Target, a bacterial cupin domain-containing protein: MQLIRASERIPSGAKPPSGGRFHGRASMRALHQTDAKSQVSFVHFEPGAHTMWHTHSGGQVLHIVEGNARVRTWGDKTHELAAGDTAIAPPGEKHWHGASLDAAMTQLAITSGETSWLEDV

Starting antibody Fv: VH: EVQLQQSGTVLARPGASVKMSCEASGYTSTNYYIHWLKKRPGQGLEWIGTISPGSDFVSYNQRFKGKAKLTAVTSTSTAYMELSSLTNEDSAVYYCTRLNINPRKGTLSSYWGQGTTLTVSS VL: DIQMTQTTSSLSASLGDRVTISCRASQDVDDYLTWYQQKPDGTVKLLIYYADSLKSGVPSRFSGSGSGTDYSLTISNLEQEDVANYFCQQLLFLPLTFGGGTKLEIK

The site spanned strands and loops of the target. The light chain faced a basic patch of Arg70, Arg72 and Lys77, the nearby Glu80, and a cluster of His50, Trp96 and Val121. The heavy chain reached the loops around Pro47 and Asp102. Binder residues are marked heavy or light, unmarked residues belong to the target, and numbering is sequential along each chain. None of these binders was made or assayed, so all structures and binding effects are predictions.

## Design 1: heavy 102

Binding was predicted to improve when heavy asparagine 102 to glutamate was introduced into the starting Fv. The asparagine, in CDR-H3, had only grazed Glu80 and Asp102, and the glutamate held no lasting contact. Elsewhere, heavy Phe57 gained packing against Arg25, and heavy Leu99 against Leu101 and Asp102, while losses included the salt bridge from light Asp30 to Lys77. The benefit therefore appeared indirect. This design became the reference, the best so far and the basis for further mutations.

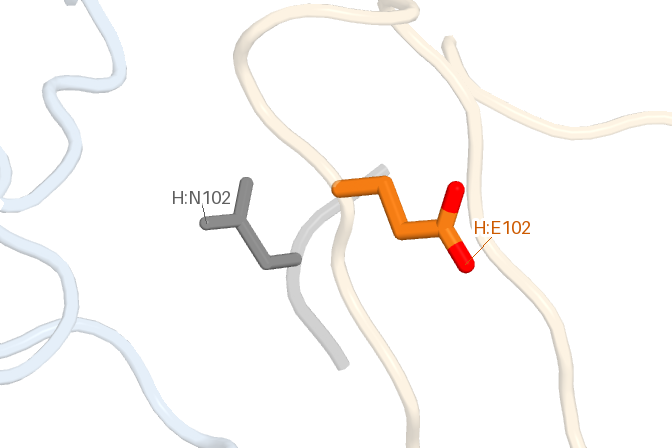
Heavy asparagine 102 to glutamate, overlaid with the old side chain gray and the new orange; target residues, blue in other close-ups, are too distant to appear. In every panel, a dashed line is a polar contact in that particular model; the text follows the consensus of the predictions, so the two can differ.

## Design 2: heavy 103 and light 30

Heavy proline 103 to threonine with light aspartate 30 to tyrosine made the binder far inferior to the reference in predicted binding. The proline had rested against Asn68, Glu80, Leu81 and Ala82. The aspartate, in CDR-L1, had formed a salt bridge with Arg72 and hydrogen bonds with Thr78. No reliable pose emerged, and either mutation could have been responsible.

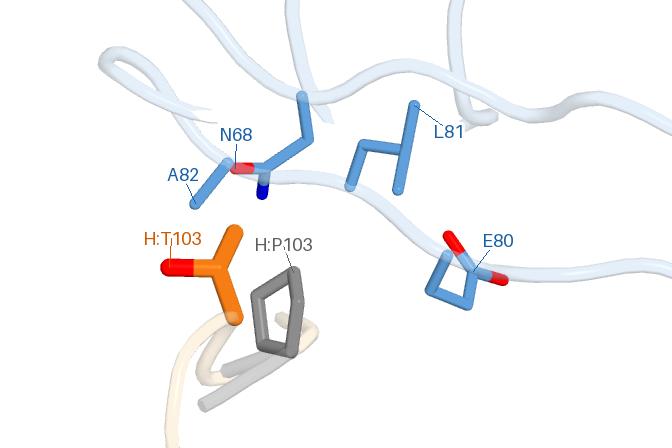
Heavy proline 103 to threonine, overlaid on the reference pose beside Asn68, Glu80, Leu81 and Ala82.

## Design 3: heavy 103 and light 30

Applied to the reference, heavy proline 103 to lysine with light aspartate 30 to glutamine strongly disfavored modelled binding. Lysine replaced a compact ring with a long charged chain, and glutamine lacked the charge that had paired with Arg72. The binder could not be placed with confidence, and the two effects remained unseparated.

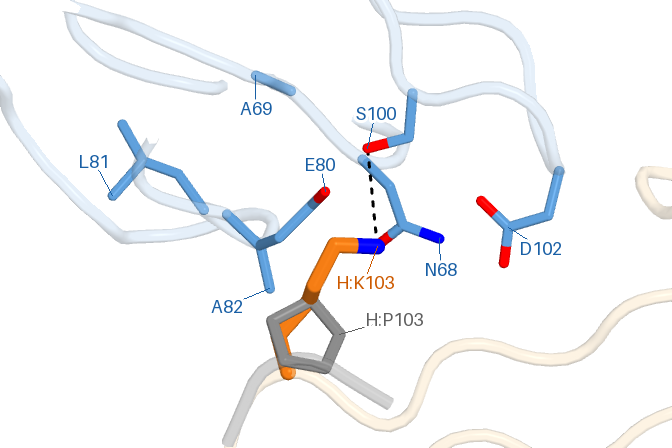
Heavy proline 103 to lysine, with target residues including Asn68, Glu80 and Asp102.

## Design 4: heavy 100 and light 93

Binding was expected to weaken sharply with heavy asparagine 100 to serine and light phenylalanine 93 to asparagine. Heavy Asn100 had only brushed Asp102, whereas light Phe93, in CDR-L3, had nestled against His50, Trp96 and Val121. Losing that ring seemed the likelier cause, although the mutations came together and yielded no dependable structure.

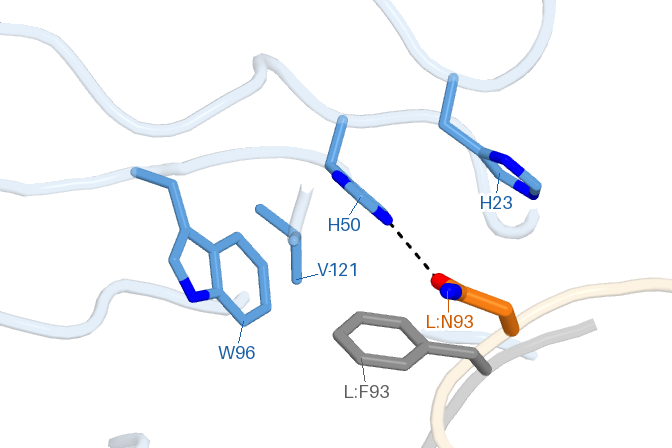
Light phenylalanine 93 to asparagine, with His23, His50, Trp96 and Val121.

## Design 5: light 50

In terms of predicted binding, light tyrosine 50 to histidine left the binder inferior to the reference. The CDR-L2 tyrosine had marginal contact with Glu80, which the smaller histidine did not sustain. Light Asp31 gained a salt bridge with Lys77, but the heavy-chain packing acquired in design 1 disappeared, perhaps reflecting a shift in how the Fv sat.

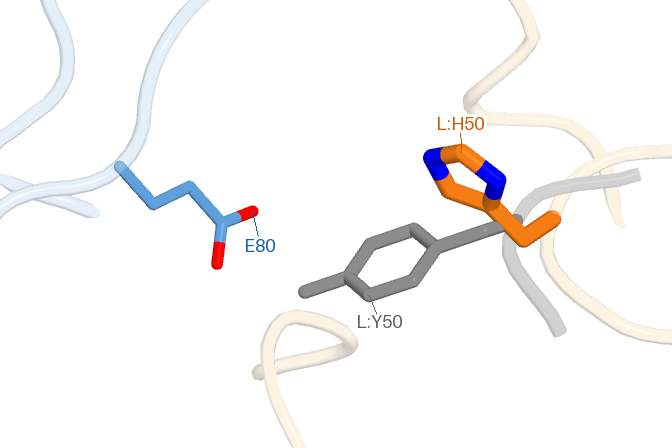
Light tyrosine 50 to histidine, beside Glu80.

## Design 6: heavy 103 and light 30

Heavy proline 103 to valine with light aspartate 30 to leucine strongly disfavored computed binding. Valine kept all of the proline's partners. Leucine still touched Arg72 but lost the salt bridge, the Lys77 contact and the hydrogen bonds to Thr78. Heavy Leu99 and heavy Arg104 also lost packing. The contacts suggested that the main cost was a nonpolar side chain facing the basic patch.

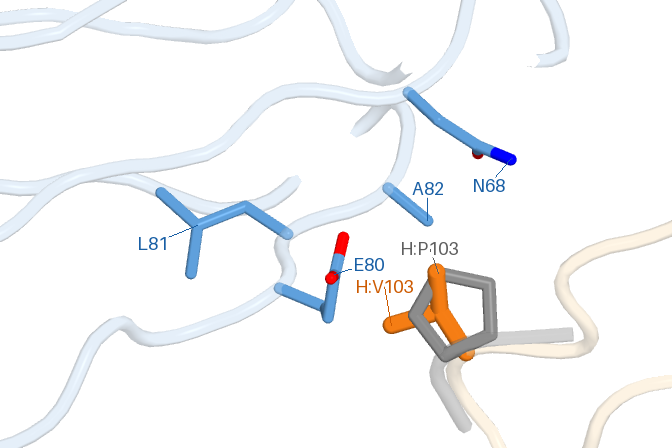
Heavy proline 103 to valine, with Asn68, Glu80, Leu81 and Ala82.

## Design 7: heavy 101 and light 32

When heavy isoleucine 101 to phenylalanine and light tyrosine 32 to aspartate were introduced, predicted binding weakened greatly. The isoleucine's backbone had hydrogen-bonded to Asn68 and Asp102. The tyrosine had lain across Arg70, Thr78 and Glu80, hydrogen-bonding to the last. No credible pose was found; added bulk in CDR-H3 and an acid near Glu80 were both possible causes.

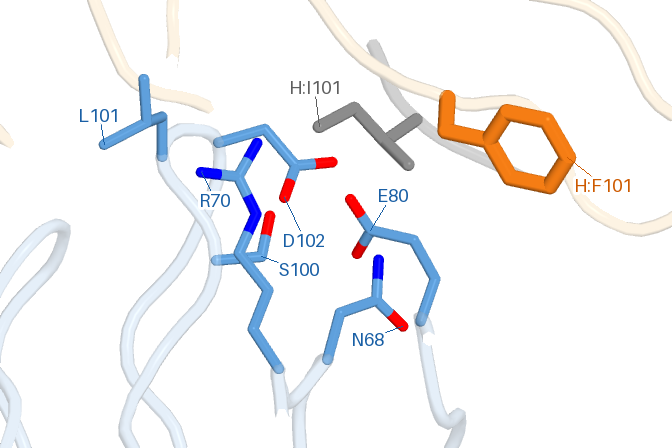
Heavy isoleucine 101 to phenylalanine, overlaid on the reference pose near Asn68, Arg70, Leu101 and Asp102.

## Design 8: light 28

Light aspartate 28 to glutamine made the binder inferior to the reference in modelled binding. The neutral amide lost this CDR-L1 position's salt bridge with Arg72, and light Asp30 no longer packed against that arginine. New contacts from heavy Tyr33 to Ala104 and heavy His35 to the Leu101 backbone apparently did not compensate.

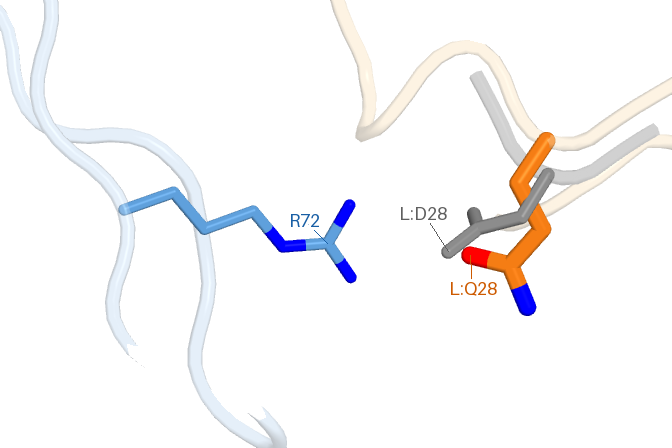
Light aspartate 28 to glutamine, beside Arg72.

## Design 9: light 30 and 32

Applied together, light aspartate 30 to asparagine and light tyrosine 32 to asparagine strongly disfavored predicted binding. The first preserved shape but removed the charge facing Arg72, and the second removed the ring spanning Arg70, Thr78 and Glu80. The pose was uncertain, and neither loss could be singled out.

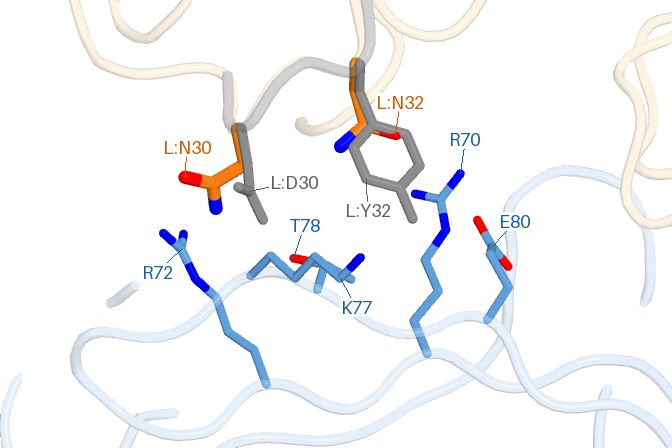
Light aspartate 30 and light tyrosine 32, each to asparagine, overlaid on the reference pose with Arg70, Arg72, Lys77, Thr78 and Glu80.

## Design 10: light 32 and 94

Binding was predicted to fall steeply with light tyrosine 32 to lysine and light leucine 94 to tryptophan. Lysine might have complemented Glu80, but it also brought positive charge toward Arg70. Tryptophan may have been too large where leucine had fitted against Gly48 and Leu101. No trustworthy structure was available to check either idea.

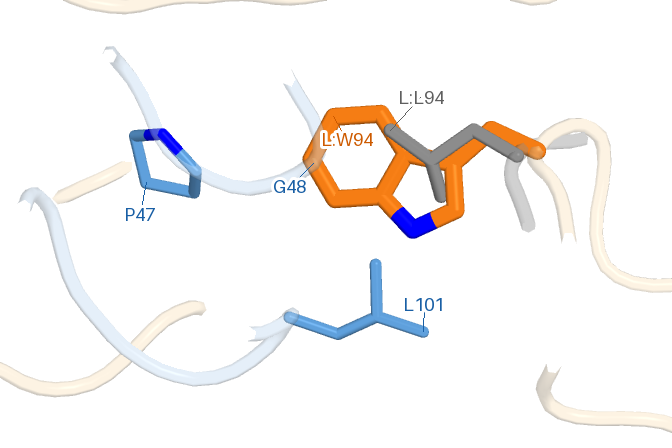
Light leucine 94 to tryptophan, overlaid on the reference pose with Pro47, Gly48 and Leu101.

## Design 11: heavy 104

In computed binding, heavy arginine 104 to valine left the binder far below the reference. The arginine had touched Ala82, hydrogen-bonded to the Ala83 backbone and formed a salt bridge with Asp85. Valine has neither the reach nor the charge for those polar bonds, which plausibly explained why no convincing complex emerged.

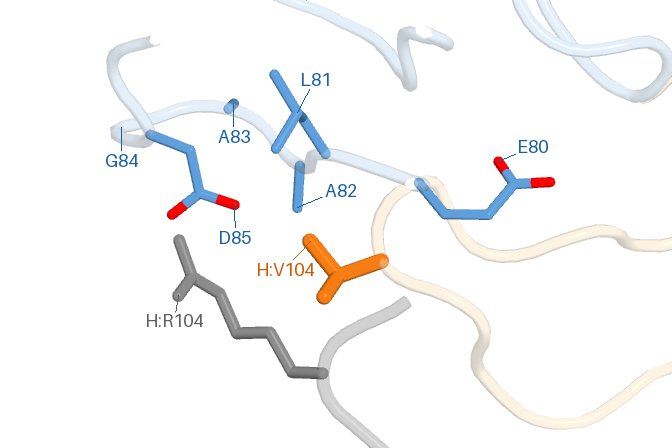
Heavy arginine 104 to valine, overlaid on the reference pose beside Glu80 through Asp85.

## Design 12: light 93

Applied to the reference, light phenylalanine 93 to histidine strongly disfavored predicted binding. Histidine still met His50, Trp96 and Val121, so the local contacts did not explain the drop. Its more polar ring may have suited this largely nonpolar cluster poorly. The heavy-chain packing gained in design 1 was also lost.

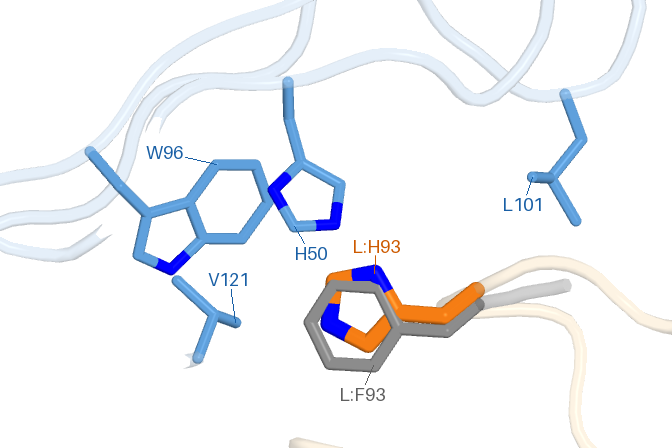
Light phenylalanine 93 to histidine, with His50, Trp96, Leu101 and Val121.

## Design 13: light 32

When light tyrosine 32 to glutamate was introduced, modelled binding weakened sharply. The ring's packing and its hydrogen bond to Glu80 gave way to a negative charge close to that same acid. Repulsion probably added to the loss of the tyrosine, a loss shared by every design altered here.

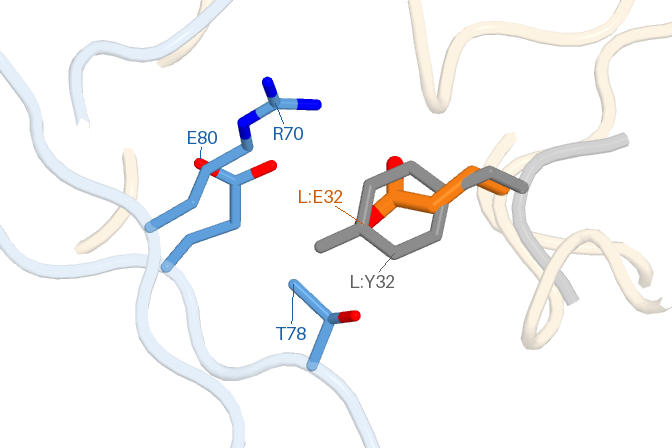
Light tyrosine 32 to glutamate, with Arg70, Thr78 and Glu80.

## Design 14: light 92

Light leucine 92 to asparagine was predicted to make a much poorer binder than the reference. This CDR-L3 leucine had hydrogen-bonded to Arg70 through its backbone, which asparagine could in principle also do. The design nevertheless had no well-defined pose, a result the contacts left unexplained.

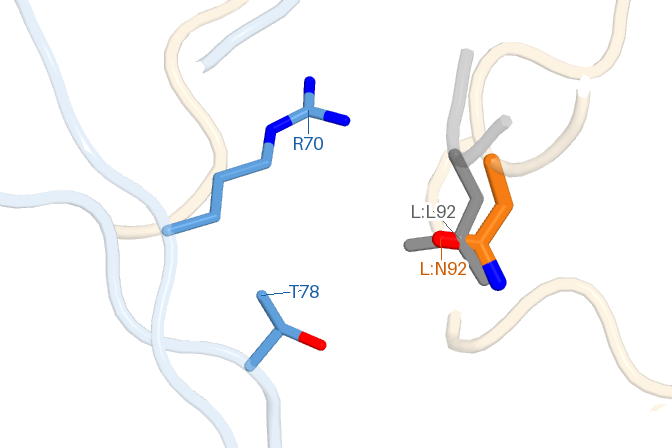
Light leucine 92 to asparagine, overlaid on the reference pose with Arg70 and Thr78.

## Design 15: heavy 57

Heavy phenylalanine 57 to leucine strongly disfavored computed binding. The CDR-H2 ring had lain against Arg25, Glu46 and Pro47, and without it the binder could not be positioned reliably. Since leucine is also hydrophobic, the flat aromatic face may have been what mattered.

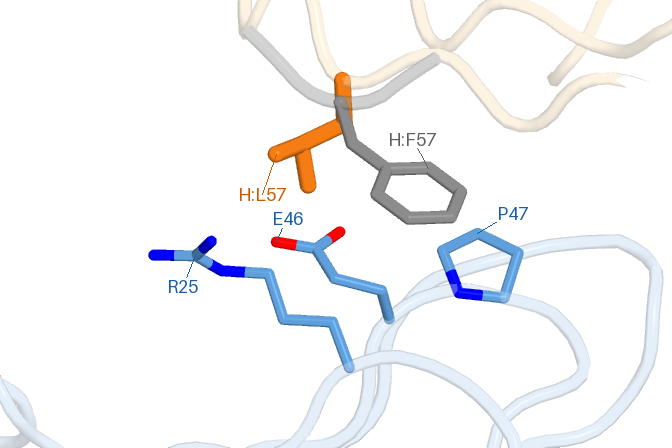
Heavy phenylalanine 57 to leucine, overlaid on the reference pose with Arg25, Glu46 and Pro47.

## Design 16: heavy 57 and 103

Binding was predicted to improve when heavy phenylalanine 57 to tyrosine and heavy proline 103 to valine were introduced. Tyrosine kept a ring against Arg25 and Glu46, polar neighbors that might suit its hydroxyl, but no longer touched Pro47. Valine again preserved the proline's contacts, while heavy Arg104 lost its packing against Ala82. These contacts did not clearly explain the gain, and neither mutation could be credited alone. Both were carried forward into the new reference.

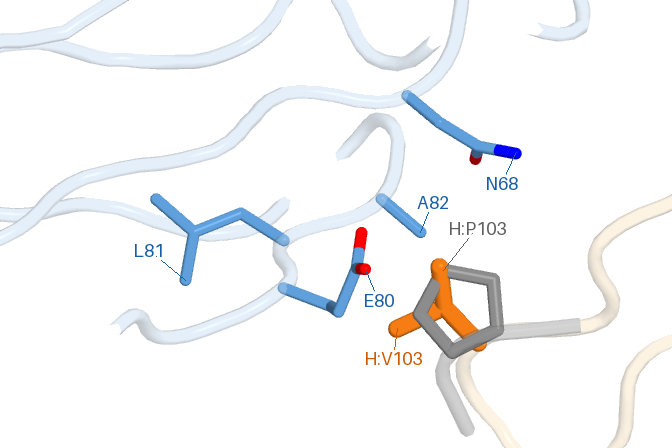
Heavy proline 103 to valine, beside Asn68, Glu80, Leu81 and Ala82.

## Design 17: heavy 104 and light 32

Heavy arginine 104 to tyrosine with light tyrosine 32 to asparagine made the binder far inferior to the new reference in predicted binding. The pair removed both the charge that had engaged Asp85 and the ring beside Arg70 and Glu80. No reliable pose resulted, and both losses probably contributed, given designs 11 and 13.

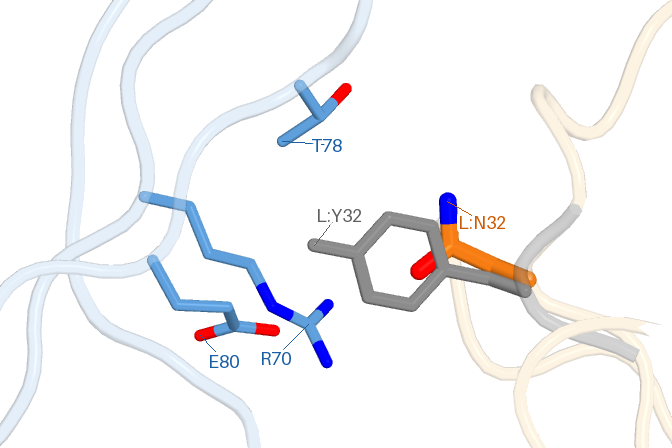
Light tyrosine 32 to asparagine, overlaid on the reference pose with Arg70, Thr78 and Glu80.

## Final design and target preferences

Design 16 was the best overall: VH: EVQLQQSGTVLARPGASVKMSCEASGYTSTNYYIHWLKKRPGQGLEWIGTISPGSDYVSYNQRFKGKAKLTAVTSTSTAYMELSSLTNEDSAVYYCTRLNIEVRKGTLSSYWGQGTTLTVSS VL: DIQMTQTTSSLSASLGDRVTISCRASQDVDDYLTWYQQKPDGTVKLLIYYADSLKSGVPSRFSGSGSGTDYSLTISNLEQEDVANYFCQQLLFLPLTFGGGTKLEIK

It carried heavy asparagine 102 to glutamate, heavy phenylalanine 57 to tyrosine and heavy proline 103 to valine. Its predicted binding was far better than that of the starting Fv, with moderate confidence in the modelled interface.

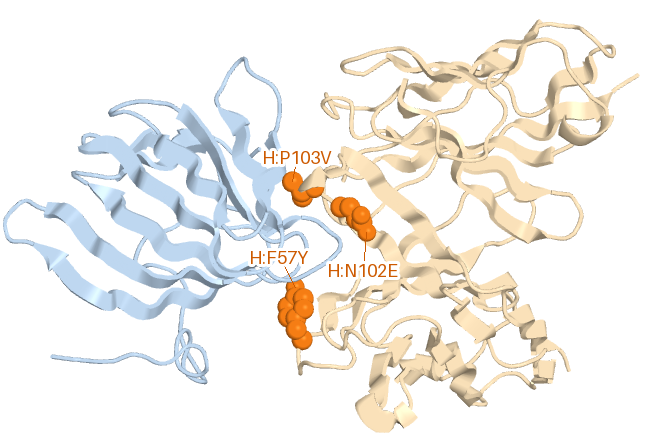
The final complex, with the target pale blue, the binder pale orange and side chains that differ from the start as orange spheres.

On the light chain, the predictions favored aspartates at 28 and 30 facing Arg72, tyrosine at 32 across Arg70, Thr78 and Glu80, and phenylalanine at 93 against His50, Trp96 and Val121. They also favored keeping light Tyr50 and light Leu92, for less evident reasons.

On the heavy chain, they favored an aromatic ring at 57 beside Arg25 and Glu46, and arginine at 104 reaching Asp85. Glutamate was preferred to asparagine at heavy 102 despite lacking a steady contact. A compact nonpolar residue, valine or proline, suited heavy 103, although this position was never varied alone.

The predictions argued against neutralizing the salt-bridging residues, placing an acid at light 32, or exchanging the interface's aromatic rings for smaller or nonaromatic side chains.